Substitutions in a minibinder against a bacterial UPF0175 family protein

The target was a bacterial UPF0175 family protein, with the sequence: MQITMDIPEYFGLDKTKPEIVSTLKLYAALALFQAGKLSAGAATELAGVDRYTFMAECKKHDIPTINYTPEDLEAELADFRLAC

The starting minibinder had the sequence: GRRVRARVRSEDENGNFVEVEYEFEIEAEPEPPPEGILTITEPIPSLSYALDVARALLIAILRRARRRGIRIRRIRQRIRIHQ

All structures and binding outcomes described here were computed rather than measured.

1. Substituting binder valine 8 to lysine and isoleucine 26 to tyrosine greatly weakened predicted binding. In the starting design, these strand residues lay against hydrophobic target side chains, Val8 against Ile3 and Met5, and Ile26 against Tyr10 and Phe11. The variant could not be placed reliably. A buried charge or a crowded ring might have been responsible, and the starting design remained the current lead.

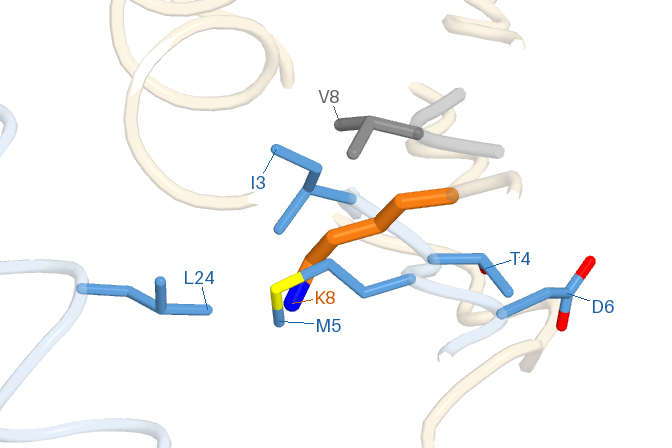
Valine 8 to lysine, overlaid on the earlier pose, with the old side chain gray, the new one orange, and target Ile3, Thr4, Met5, Asp6 and Leu24 blue. Each close-up shows one of several predicted models, with close polar atoms joined by dashes; only those that persist from model to model count as bonds in the text.

2. With arginine 9 to histidine and arginine 55 to histidine, predicted affinity seemed about the same as that of the current lead. Binder position 9 kept its backbone hydrogen bond with target Thr4. In the helix, His55 reached target Leu73, where arginine had made no stable contact, while binder Arg68 lost its salt bridge with target Asp14. Neither substitution was kept.

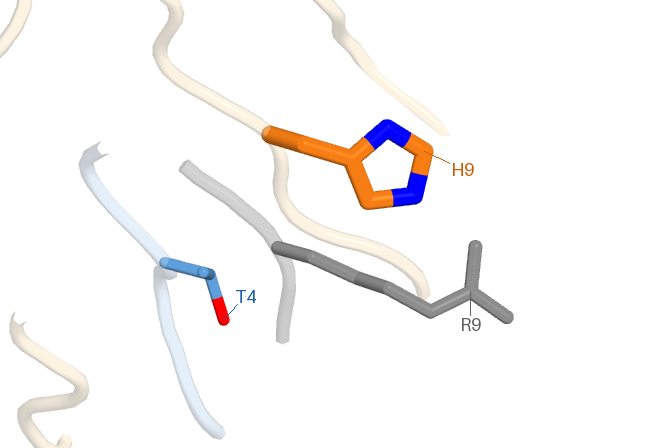
Arginine 9 to histidine, beside target Thr4.

3. In the arginine 9 to valine variant, modelled recognition of the target was intact, and the lead stayed as it was. The bond to target Thr4 again survived. Because it joined two backbones, it probably depended little on the side chain.

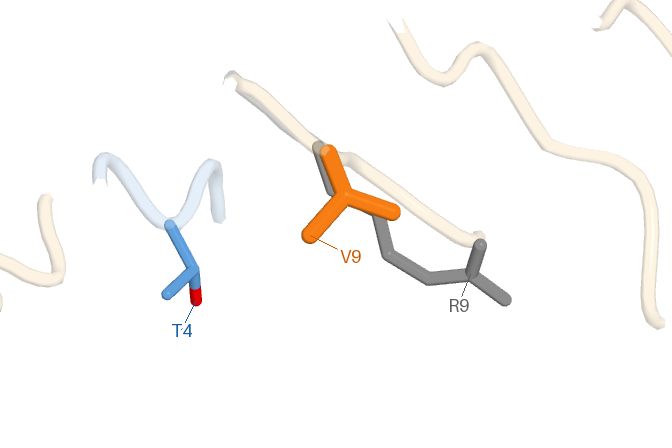
Arginine 9 to valine, beside target Thr4.

4. Changing valine 53 to phenylalanine strengthened predicted binding. From the binder's helix, valine had reached Ile3 and Met5 on the target's strand. The ring kept those contacts and extended to Leu24, Lys25 and Ala28 on a target helix, apparently filling hydrophobic space between the two elements. This variant became the current lead.

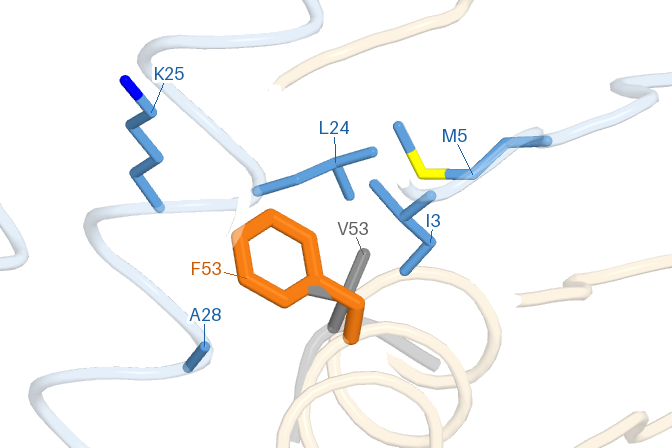
Valine 53 to phenylalanine, among target Ile3, Met5, Leu24, Lys25 and Ala28.

5. With arginine 55 to valine and arginine 66 to phenylalanine, computed affinity appeared far lower than that of the current lead. Binder Arg55 had grazed target Ala31 and Leu73, and Arg66 had rested on target Tyr68. Neither replacement held a lasting contact, and the binder's strands lost some packing against target Ile7, Pro8 and Tyr10. The binder may have shifted, although the contacts did not clearly explain so large a drop. The pair was discarded.

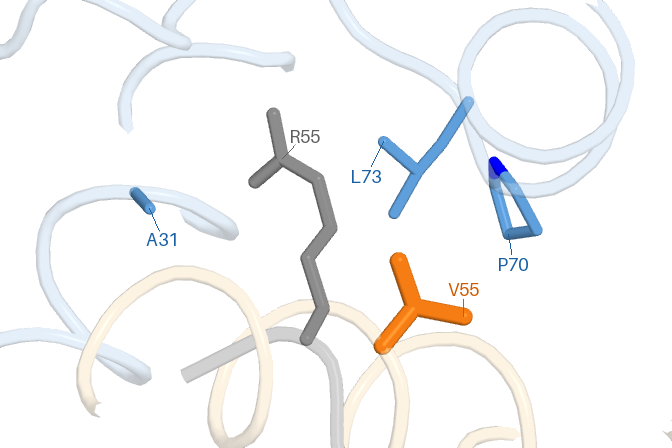
Arginine 55 to valine, near target Ala31, Pro70 and Leu73.

6. In the variant combining threonine 39 to methionine with leucine 57 to arginine, predicted recognition was far poorer. Binder Thr39 had hydrogen-bonded to target Asp6 from the third strand, while Leu57 in the helix had nestled against target Ile7 and Leu24. No dependable binding arrangement emerged, plausibly because a polar bond was removed while a charge entered a hydrophobic site. The lead was retained.

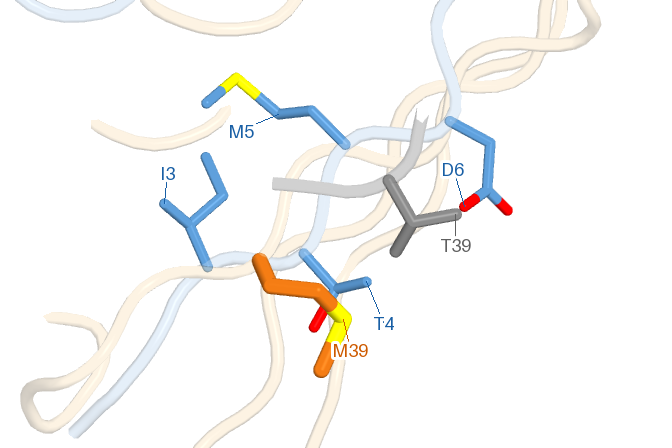
Threonine 39 to methionine, overlaid on the earlier pose, with target Ile3, Thr4, Met5 and Asp6.

7. Substituting alanine 60 to valine and arginine 64 to alanine strengthened modelled binding. In the binder's helix, Val60 added target Leu13 and Leu24 to the existing contact with Tyr27. Ala64 gave up a salt bridge with target Asp14 but lay against Phe11 as well as Leu13. Closer nonpolar packing may have outweighed the lost charge pair, though neither substitution was tested alone. Both were carried into the current lead.

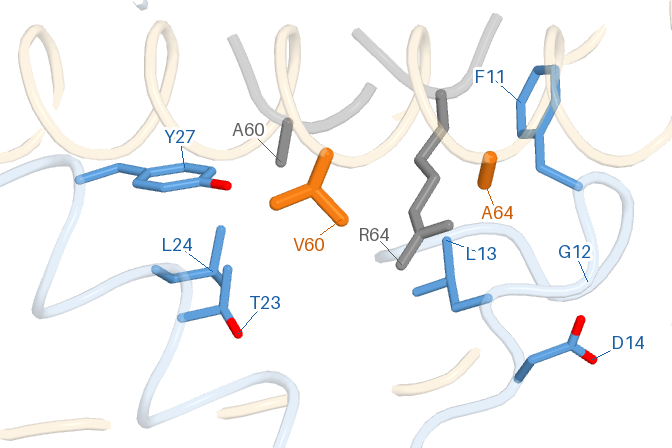
Arginine 64 to alanine and alanine 60 to valine, with target Phe11, Leu13, Asp14, Leu24 and Tyr27.

8. The threonine 41 to aspartate variant seemingly matched the current lead in predicted affinity. This third-strand position exchanged packing against target Gln2 for a hydrogen bond to target Thr4. Either small polar side chain appeared to suit these polar neighbours, and threonine was retained.

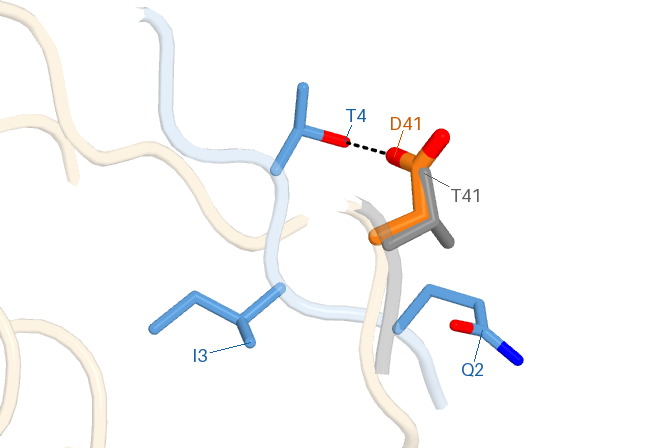
Threonine 41 to aspartate, beside target Gln2, Ile3 and Thr4.

9. With phenylalanine 53 to methionine and isoleucine 61 to glutamate, computed recognition was far poorer. Binder Phe53 had spanned the target's strand and helix, and Ile61 had met target Phe11. The variant had no trustworthy pose and was set aside. Loss of the ring, a carboxylate placed against an aromatic surface, or both could have undermined the helix's hydrophobic face.

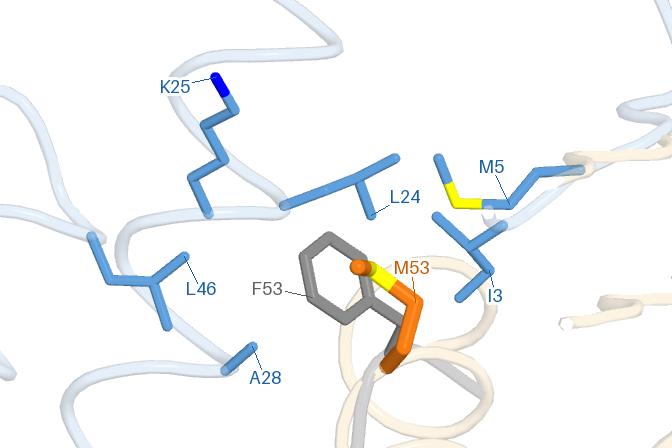
Phenylalanine 53 to methionine, overlaid on the earlier pose, among target Ile3, Met5, Leu24, Lys25, Ala28 and Leu46.

10. Changing alanine 56 to methionine left predicted binding essentially unchanged. This helix position kept its contact with target Tyr27 and traded Leu24 for Ala28. Packing was gained elsewhere at target Leu73 and Leu77 but lost at Ile7 and Lys25. The longer side chain seemed to fit without net benefit and was not adopted.

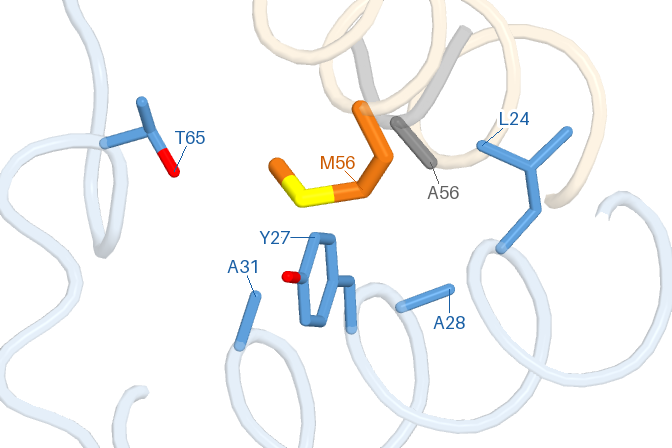
Alanine 56 to methionine, near target Leu24, Tyr27, Ala28 and Ala31.

11. With valine 8 to leucine and isoleucine 44 to proline, expected affinity appeared level with that of the current lead, which was kept. Binder Leu8 still contacted target Ile3 and Met5, as suited a conservative hydrophobic exchange. Pro44 preserved packing against target Met1, Gln2 and Ile3 but lost the backbone bond to Met1, consistent with proline's lack of an amide hydrogen. That bond, at the end of the strand pairing, seemed dispensable.

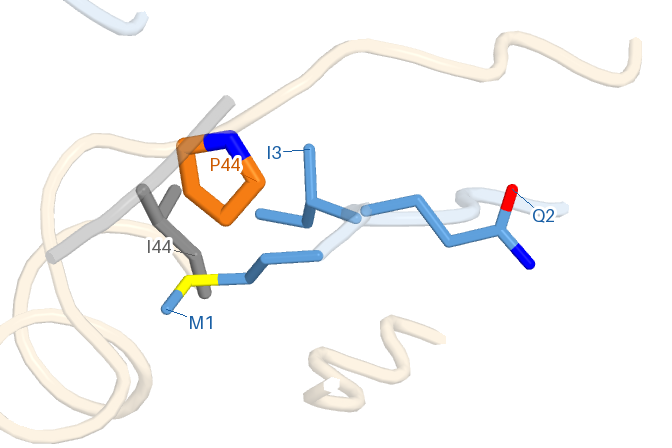
Isoleucine 44 to proline, beside target Met1, Gln2 and Ile3.

12. In the variant carrying glutamate 42 to lysine and arginine 67 to proline, predicted recognition was poorer. Binder Lys42 kept the backbone bond to target Ile3 and the contact with Val21, but lost glutamate's salt bridge and packing with target Lys25. Pro67 lost arginine's faint contacts with the target loop from Gly12 to Asp14. Either like charges near Lys25 or a proline disturbing the binder's helix could have accounted for the decline, and both substitutions were dropped.

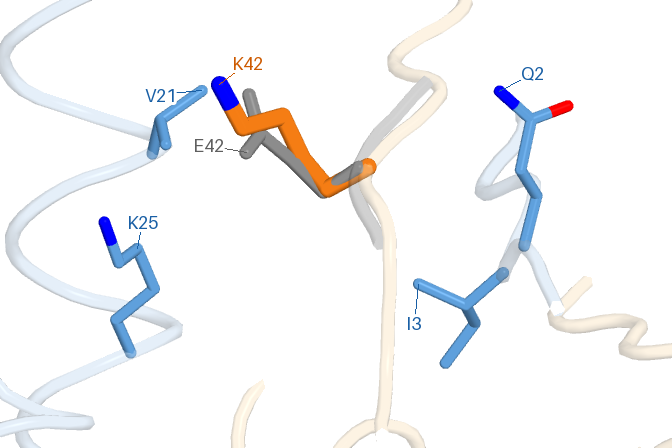
Glutamate 42 to lysine, with target Gln2, Ile3, Val21 and Lys25.

13. Substituting valine 4 to leucine and proline 43 to tyrosine made little difference to modelled binding. In the binder's first strand, Leu4 covered target Pro8, Tyr10 and Phe11 just as valine had, suggesting that either aliphatic residue sufficed. Tyr43 turned a marginal contact with target Gln2 into packing and a hydrogen bond, without evident advantage. The lead did not change.

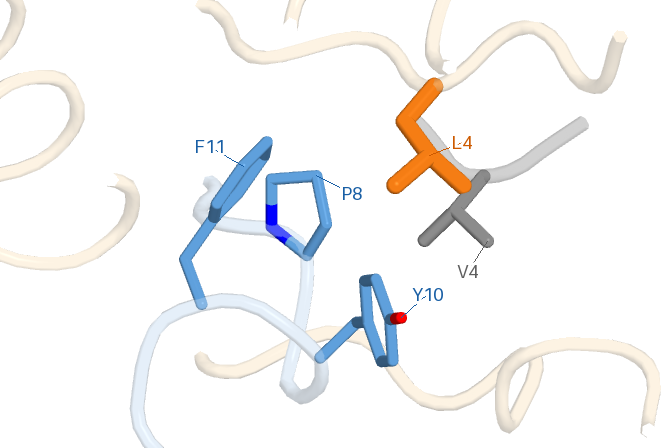
Valine 4 to leucine, against target Pro8, Tyr10 and Phe11.

14. With aspartate 52 to alanine and arginine 63 to glutamate, predicted affinity appeared higher than that of the current lead. In the binder's helix, Asp52 had lain against target Leu32, and alanine reached Ala28 as well. Glu63 hydrogen-bonded to target Tyr27, as arginine had, and also packed against it. Removing a charge from a nonpolar patch was a plausible benefit, but the two effects were not separated. This variant became the current lead.

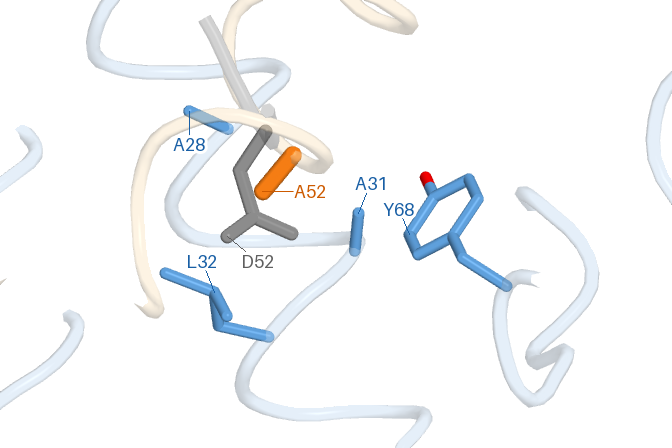
Aspartate 52 to alanine, near target Ala28, Ala31, Leu32 and Tyr68.

15. After threonine 41 to serine and isoleucine 70 to asparagine, computed recognition was intact. Binder Ser41, like aspartate earlier, exchanged contact with target Gln2 for a hydrogen bond to Thr4. In a binder loop, Asn70 lost target Phe11 but stayed against Tyr10 and hydrogen-bonded to it, perhaps compensating. Neither substitution was carried forward.

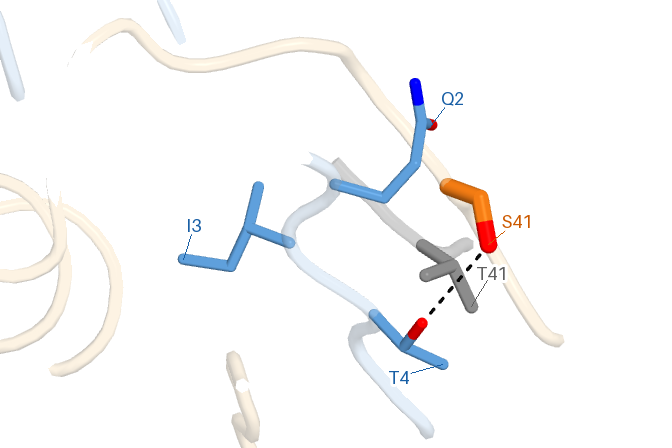
Threonine 41 to serine, beside target Gln2, Ile3 and Thr4.

16. Changing isoleucine 40 to valine and glutamate 63 back to arginine left predicted binding about the same, and the lead stood. The shorter Val40 lost target Ile7 and Ile20 but kept Met5, Lys17 and Val21, along with its backbone bond. Arg63 still hydrogen-bonded to target Tyr27. Tolerance of either charge hinted that binder Ala52 had mattered more in trial 14, although the accompanying substitution left this uncertain.

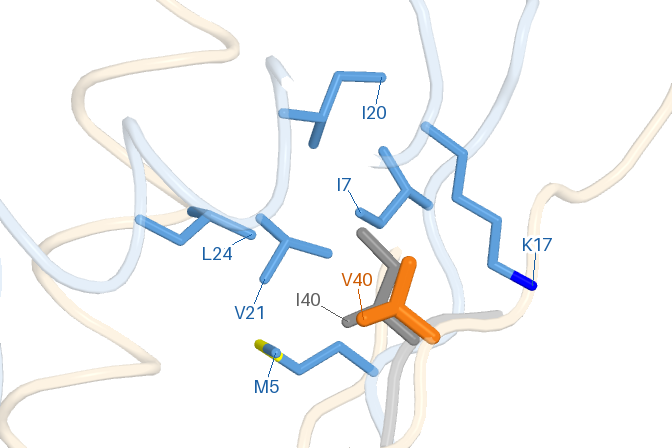
Isoleucine 40 to valine, among target Met5, Ile7, Lys17, Ile20 and Val21.

17. The isoleucine 59 to valine variant's modelled affinity seemed equivalent to that of the current lead. Both side chains reached target Tyr27 from the binder's helix, so the extra carbon of isoleucine probably contributed little. Valine was not adopted.

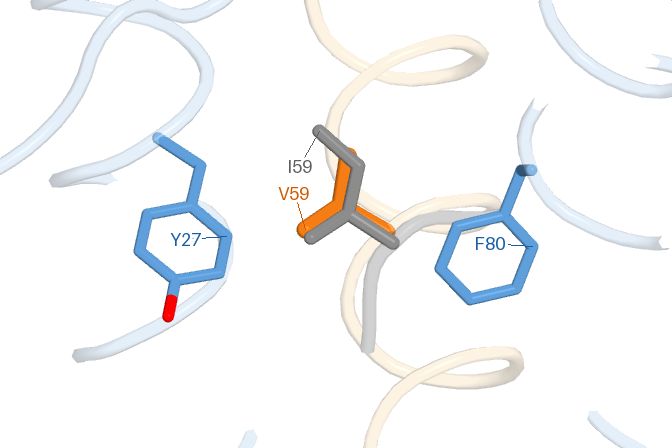
Isoleucine 59 to valine, near target Tyr27 and Phe80.

18. With arginine 5 to proline and aspartate 12 to leucine, predicted recognition was preserved. In the binder's first strand, Arg5 had only brushed target Asp6 and Pro8, and proline still brushed the latter. Position 12 contacted target Met1 whether charged or hydrophobic. Both sites appeared peripheral, and the lead was retained.

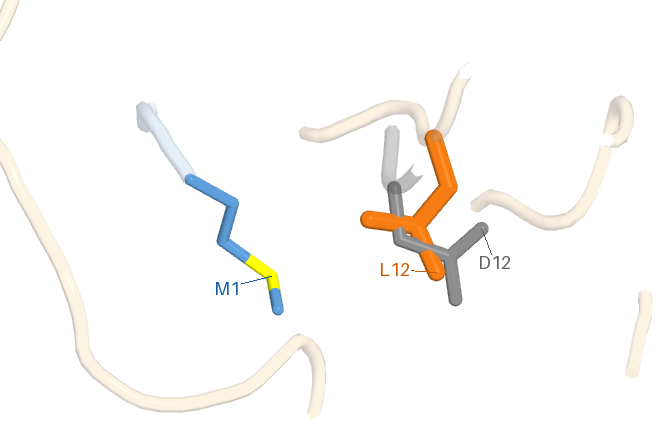
Aspartate 12 to leucine, beside target Met1, with the old binder overlaid on the new pose.

19. Substituting leucine 38 to tyrosine and leucine 58 to tyrosine left computed binding much as it was. Binder Tyr38 kept its backbone bond to target Ile7, while its packing moved from Lys17 to Ile7, Glu9 and Ile20. In the helix, Tyr58 exchanged target Phe80 for Leu73 and Glu76. Both rings apparently found alternative surfaces of similar value, and neither was kept.

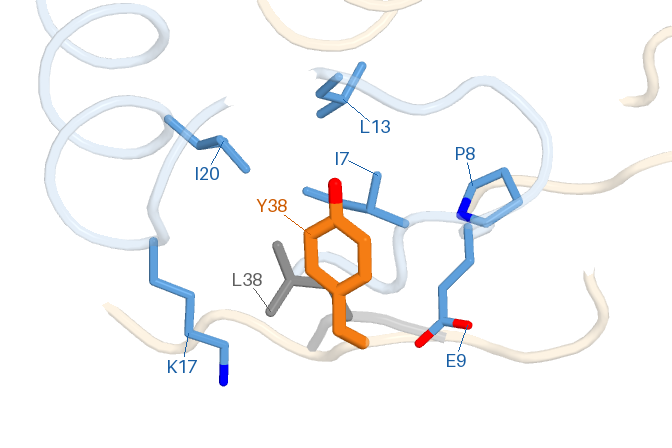
Leucine 38 to tyrosine, with target Ile7, Glu9, Lys17 and Ile20.

The best design overall came from trial 14 and was predicted to bind far better than the start. It carried valine 53 to phenylalanine, alanine 60 to valine, arginine 64 to alanine, aspartate 52 to alanine and arginine 63 to glutamate, all in the helix.

Its sequence was: GRRVRARVRSEDENGNFVEVEYEFEIEAEPEPPPEGILTITEPIPSLSYALAFARALLIVILEAARRRGIRIRRIRQRIRIHQ

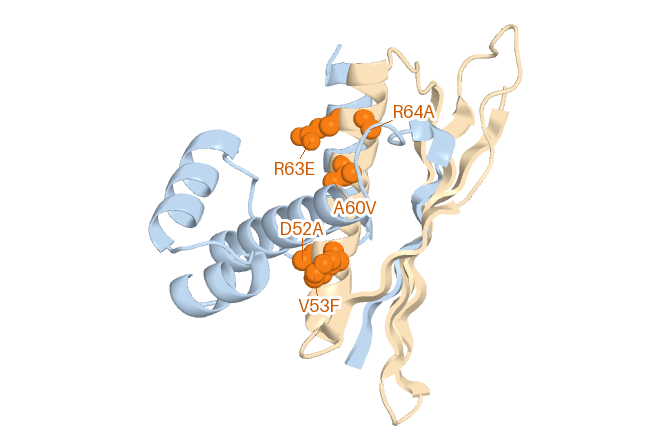
The final complex, with the target pale blue, the binder pale orange and the side chains that differ from the start as orange spheres.

The predictions favored a binder that paired strands with the target's first residues, through backbone bonds from binder positions 7, 9, 38, 40 and 42, and laid a hydrophobic helix alongside. On that helix they favored an aromatic side chain at 53, reaching target Ile3, Met5 and Ala28, with aliphatic residues at 57, 60 and 61 facing target Ile7, Phe11, Leu24 and Tyr27. The preferred design also had small uncharged residues at 52 and 64, and a hydrogen-bonding residue at 63. In its strands, it kept aliphatic side chains at 4, 8 and 40, and a glutamate at 42 opposite target Lys25. Binder positions 9, 41, 56 and 59 tolerated the alternatives tried without gain.

The predictions disfavored variants that placed a charge at hydrophobic binder positions 8, 57 or 61, replaced both Arg55 and Arg66 with nonpolar residues, or combined charge reversal at 42 with a proline in the helix. Each of these cautions came from paired substitutions, so the share of any single residue remained an inference.